# Recognition of a bacterial cyclophilin-like protein by a helical minibinder

The binder covers a patch of strands and loops on a bacterial cyclophilin-like domain-containing protein. Exposed valine, leucine and methionine side chains lie beside accessible backbone groups, and the surrounding loops carry charges of both signs. Every structure and binding effect described here is a computational prediction, not a measurement.

Target sequence: MPRFFSGRLDLVALAMTAALVTPMYAQGAKAPASATPANAEPRQASYVSSRLNDKPLPVTDRASDDKGVQYVIEFDELILTILPKHEFRAALKYKQTLASKGSALGREPLQKMNVYGTWVAVGTSIRFIPDPKRGGEGLRILDGTFAGDRINVPFDYRNGSVQRRANVVLIKDDKIF

Starting sequence of the 78-residue binder: SDPVDELAAANVSPAEAATHISALEDRISSLRKKRGSGNSENRQRQLASAQRQLRRLRRLQRAQQASGGSENSPARQQ

In the starting complex, helix 1 of the binder rests against the target loop containing Leu105, Gly106 and Arg107. Helix 2 crosses the target's Val69 and Leu98 and forms a salt bridge with its Lys67. Helix 3 presents a long polar face, which pairs with the target's Glu108 and Glu137 and hydrogen bonds to its backbone.

## 1. V4Q

Val4, in the binder's first helix, makes no lasting contact with the target. Replacing it with glutamine is predicted to improve binding, and the variant becomes the current lead.

Gln4 only grazes the target's Arg107. Glutamine generally suits an exposed helical position better than the β-branched valine, which may contribute, but so light a contact does not explain the gain by itself.

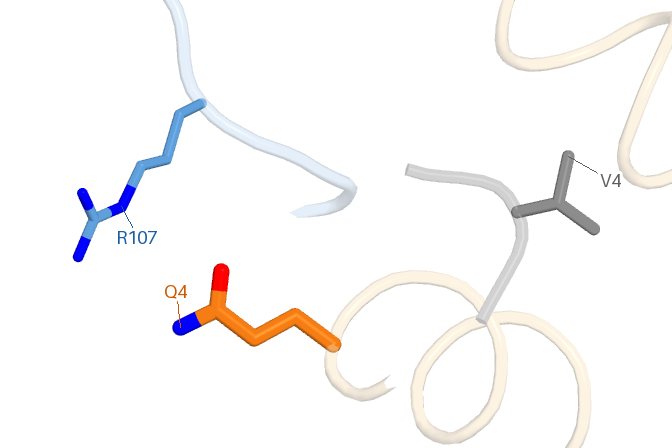
V4Q near the target's Arg107, with the old binder laid onto the new pose, the old side chain in gray, the new one in orange and the target in blue. Each close-up shows one of several predicted models, with close polar atoms joined by dashes; the text goes by what most predictions agree on, which may be fewer bonds.

## 2. R56Q

Arg56 in helix 3 lies against the target's Gly106, hydrogen bonds to the backbone of Arg107 and forms a salt bridge with Glu108. With glutamine in its place, the design comes out far behind in the prediction, and arginine stays.

Gln56 merely brushes the target's Leu105 and Arg107. The shorter, neutral side chain apparently gives up the hold on this loop and supplies little in return.

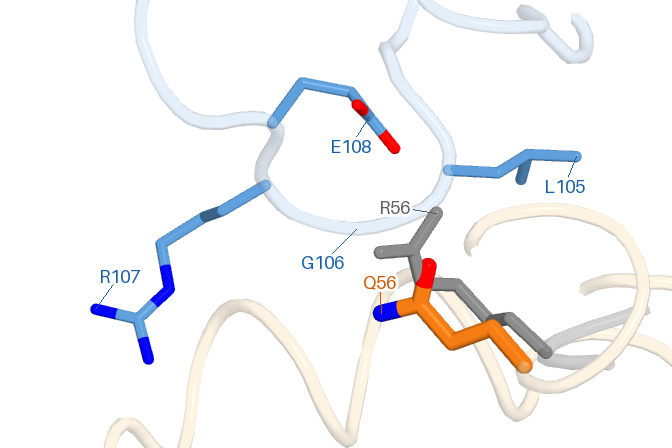
R56Q beside the target's Leu105, Gly106, Arg107 and Glu108.

## 3. Q78D

The binder's C-terminal residue, Gln78, has no regular partner on the target. Aspartate here leaves predicted binding about the same and is not adopted.

Asp78 also stays clear of the target, so the added charge presumably has nothing to act on.

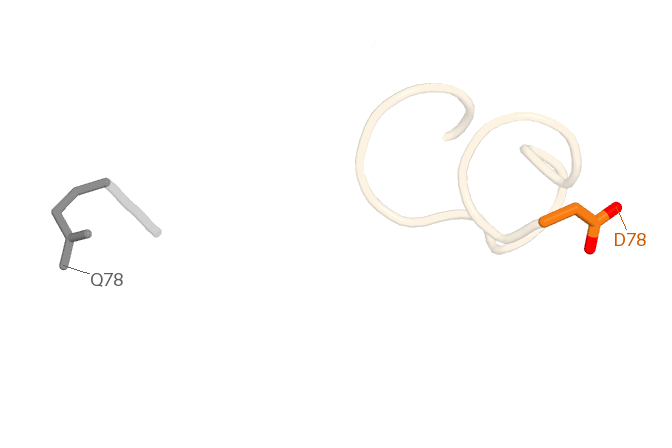
Q78D, with the old binder laid onto the new pose and no target residue close enough to draw.

## 4. N42Q and R43G

This round changes neighbours in helix 3. Asn42 sits against the target's Met113 and Asn114 and hydrogen bonds to the backbone of Asn114 and Glu137, while Arg43 forms a salt bridge with Glu137. Together the substitutions are predicted to impair binding severely, and both are discarded.

The variant cannot be placed reliably on the target, so its contacts are unknown. Glutamine may carry the amide past its backbone partners, and glycine both removes a charge and tends to weaken a helix. Either or both could be responsible.

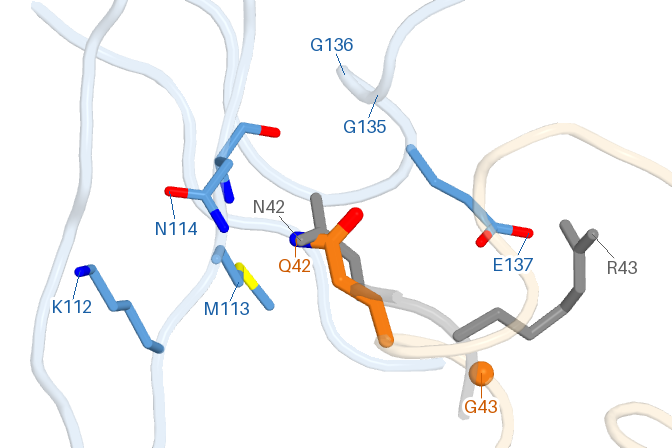
N42Q and R43G, with the target's Lys112 to Asn114 and Gly135 to Glu137.

## 5. S22A

Ser22 belongs to helix 2 but does not consistently touch the target. The alanine variant comes out level in the prediction, and the current lead stands.

Ala22 gains no contact either, and alanine's greater preference for helices brings no evident benefit.

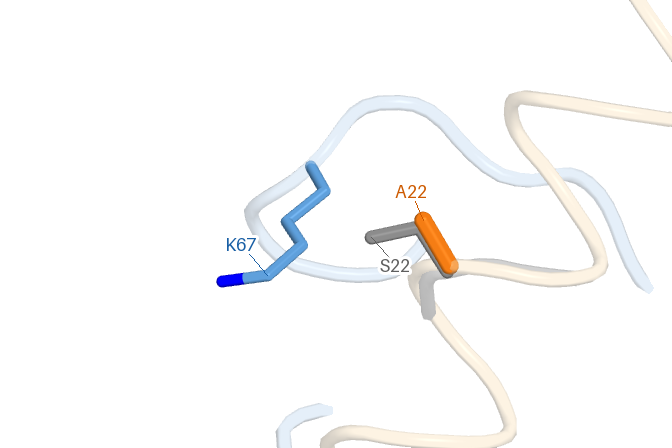
S22A, with the target's Lys67.

## 6. D26E and Q53K

Asp26 in helix 2 forms a salt bridge with the target's Lys67. Gln53 in helix 3 hydrogen bonds to the target backbone at Gln96 and Leu98 and leans on Glu108. Changing them to glutamate and lysine puts the design far behind in the prediction, and neither change is kept.

No dependable bound arrangement emerges. Glutamate preserves the charge but alters its reach, whereas lysine cannot both donate and accept hydrogen bonds as an amide does. Lost pairing with the strand is a plausible cause, although the round does not separate the substitutions.

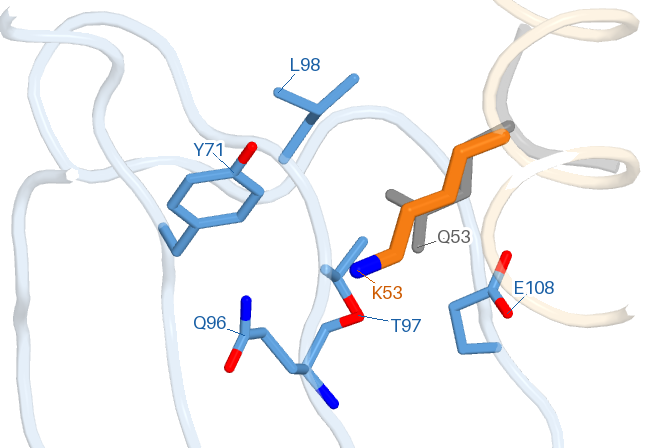
Q53K, with the variant laid onto the earlier pose, near the target's Tyr71, Gln96, Thr97, Leu98 and Glu108.

## 7. T19H

Thr19 in helix 2 makes glancing contact with the target's Val69. Histidine comes out ahead in the prediction and joins Gln4 in the current lead.

His19 hydrogen bonds to the backbone of the target's Lys67, probably because its ring carries a polar nitrogen farther than threonine's hydroxyl can reach. Elsewhere, the binder's Gln53 gains packing against the target's Leu98, while its Asn42 loses packing against Asn114.

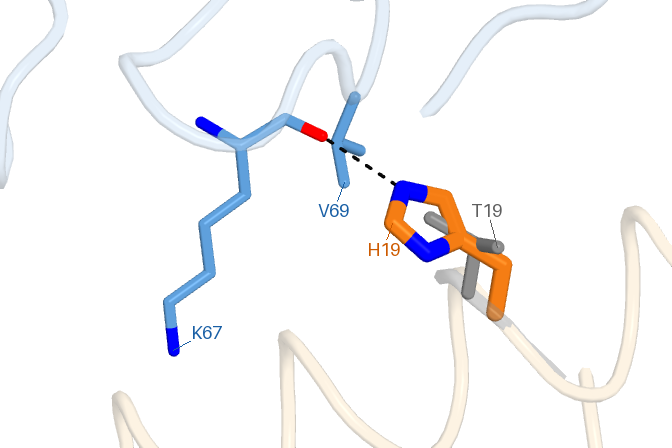
T19H beside the target's Lys67 and Val69.

## 8. A8D

Ala8 in helix 1 lightly touches the target's Leu105. Aspartate at this position is predicted to impair binding greatly, so alanine remains.

Asp8 meets the target's Arg127 in a salt bridge, but the binder shifts, and its Arg45 no longer packs against the target's Lys112. The new ion pair may come at the expense of the overall fit, which would make the loss a property of this shifted complex more than of aspartate itself.

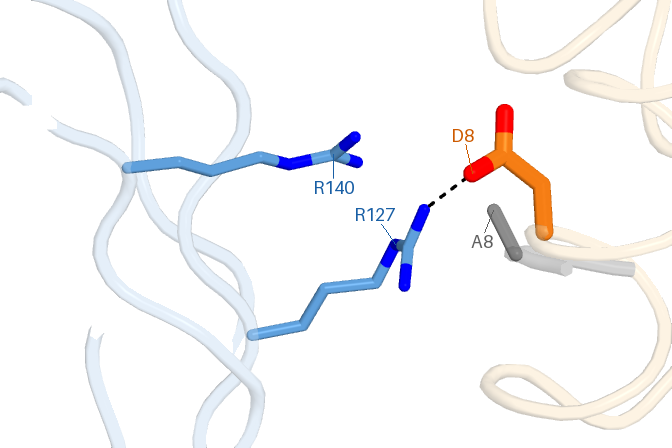
A8D, with the old binder laid onto the new pose, near the target's Arg127 and Arg140.

## 9. E16N and L57F

Glu16 in helix 2 hydrogen bonds to the target's Ser100, and Leu57 in helix 3 rests on the target's Leu98. The double substitution falls far behind in the prediction and is dropped.

The position of the binder is too uncertain to assign contacts. Asparagine may be too short to reach the serine, or phenylalanine too bulky for the space available, but neither is tested alone.

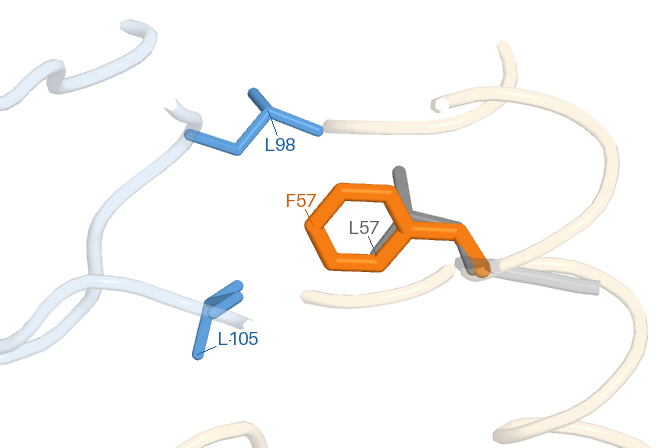
L57F, with the variant laid onto the earlier pose, near the target's Leu98 and Leu105.

## 10. H20I and R45N

In the current lead, His20 of helix 2 contacts the target's Val69. Arg45 of helix 3 lies along the target's Lys112 and hydrogen bonds to its backbone. The pair of substitutions is predicted to improve binding, and both are carried forward.

Ile20 packs against both Val69 and Leu98 of the target, although the binder's Leu24 loses its contact with Leu98. Asn45 retains the backbone hydrogen bond without arginine's packing. An aliphatic side chain plausibly suits the hydrophobic patch better than histidine, but the gain can only be assigned to the pair.

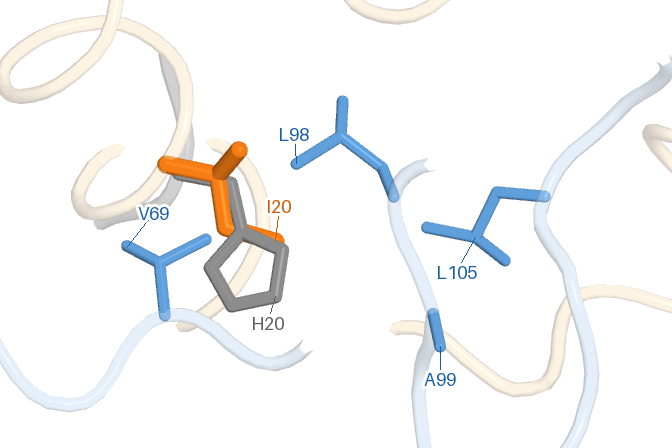
H20I among the target's Val69, Leu98, Ala99 and Leu105.

## 11. R43L

The binder's Arg43, which forms a salt bridge with the target's Glu137, now changes alone, to leucine. Predicted binding hardly moves, and the current lead keeps arginine.

Leu43 packs against Glu137, and the binder's Gln46 gains contact with the target's Met113. The salt bridge thus seems replaceable, which suggests that lost charge alone does not account for round 4.

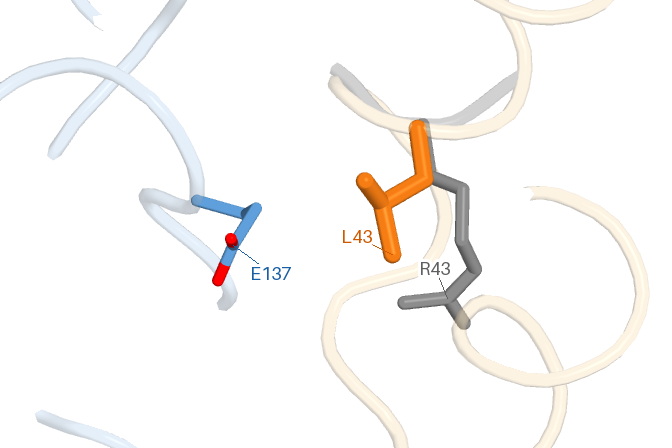
R43L beside the target's Glu137.

## 12. R56Y

Tyrosine replaces the binder's Arg56, which still engages the target's Gly106, the Arg107 backbone and Glu108. The variant comes out about even in the prediction and is not taken up.

Tyr56 lies against the target's Leu105 and Gly106, while the binder's Gln53 loses its packing on Thr97 and its hydrogen bond to the Leu98 backbone. The broad ring may compensate for lost polar interactions by covering the loop, as glutamine in round 2 does not.

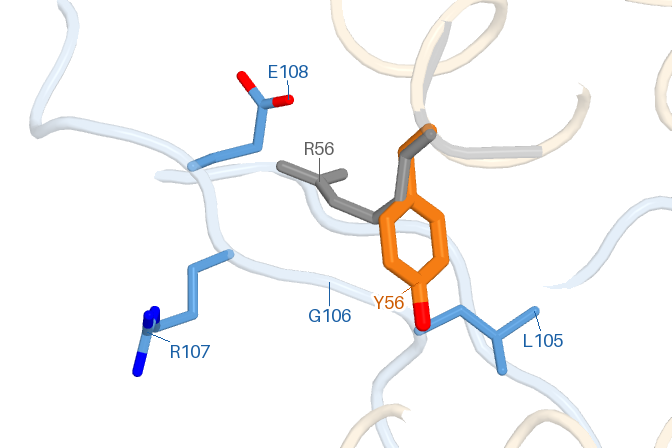
R56Y with the target loop from Leu105 to Glu108.

## 13. N11Q

Asn11, in the loop after helix 1, hydrogen bonds through its own backbone to the target's Lys101. Lengthening it to glutamine has no clear effect on predicted binding, so asparagine stays.

Gln11 skims the target's Ser100, Lys101, Ser103 and Leu105 without that bond, and the binder's Ala8 settles against Leu105. These small changes may cancel.

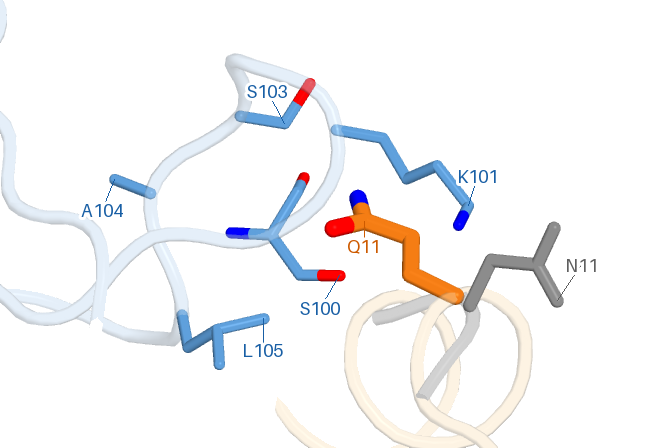
N11Q near the target's Ser100, Lys101, Ser103, Ala104 and Leu105.

## 14. Q46M and L57M

In helix 3, Gln46 contacts the target's Asn159 and Leu57 contacts its Leu98. With methionine at both positions, the prediction is essentially unchanged, and the current lead is retained.

Met46 reaches the target's Met113 and Glu137 as well as Asn159, Met57 stays on Leu98, and the binder's Asp5 gains contact with the target's Gly106. The wider contact brings no net benefit, perhaps because ordering flexible side chains has a cost.

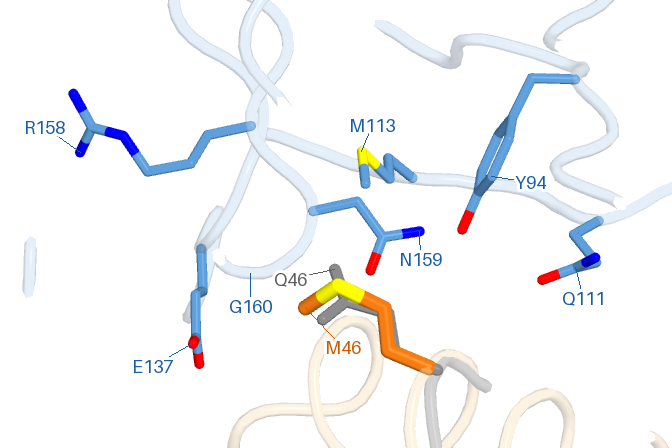
Q46M among target residues including Met113, Glu137, Arg158 and Asn159.

## 15. A8D

The substitution of round 8 recurs in a binder that now carries Ile20 and Asn45, and whose Ala8 has no persistent target contact. This time it is predicted to leave binding about the same, and it is not kept.

Asp8 has no steady contact either, and the salt bridge to the target's Arg127 does not appear. The effect of this substitution seems to depend on the rest of the binder and how it sits.

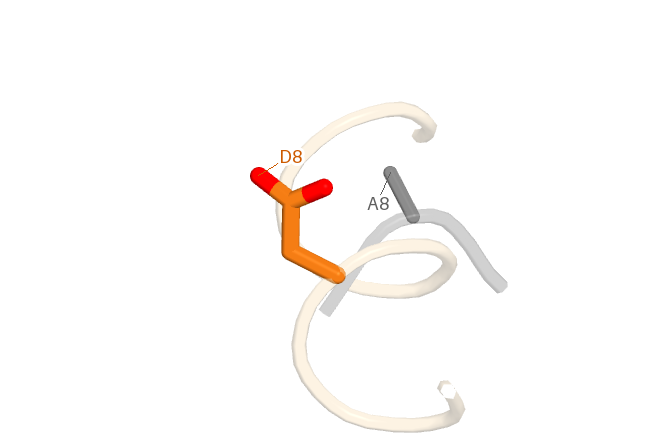
A8D, with no target residue near enough to be shown.

## The final design and what the target wants

The best design is the lead from round 10, which carries V4Q, T19H, H20I and R45N. It comes out far ahead of the starting design in the prediction, and its interface is modelled with confidence.

Final sequence: SDPQDELAAANVSPAEAAHIISALEDRISSLRKKRGSGNSENRQNQLASAQRQLRRLRRLQRAQQASGGSENSPARQQ

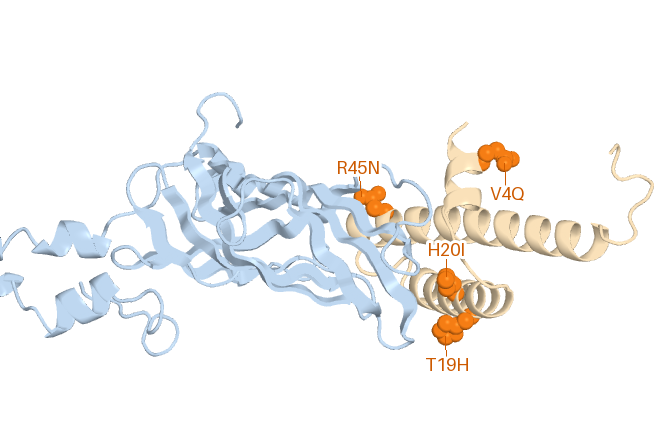
The final complex, with the target in pale blue, the binder in pale orange and the side chains from V4Q, T19H, H20I and R45N as orange spheres.

The predictions favor a hydrophobic centre surrounded by polar groups, many of them directed at the target's backbone. The binder's Ile20 and Leu57 cover the target's Val69 and Leu98 patch, while its Ala10 and Val12 cover Leu105. Histidine at binder position 19 reaches the backbone of Lys67. Side-chain amides at 42, 45 and 53 bond to the target backbone, the first at Asn114 and Glu137, the second at Lys112 and the third at Gln96 and Leu98. Glutamine is preferred to valine at position 4, for reasons the contacts leave open.

At the rim, the binder's Asp26 pairs with the target's Lys67, Arg43 with Glu137, and Arg52 and Arg56 with Glu108. Packing can apparently stand in for charge, with leucine at 43 or tyrosine at 56, but glutamine at 56 is strongly disfavored. The predictions also argue against N42Q with R43G, D26E with Q53K and E16N with L57F, each judged only as a pair. Aspartate at 8 is at best neutral, and the substitutions tried at positions 22 and 78, which do not engage the target, offer no predicted gain.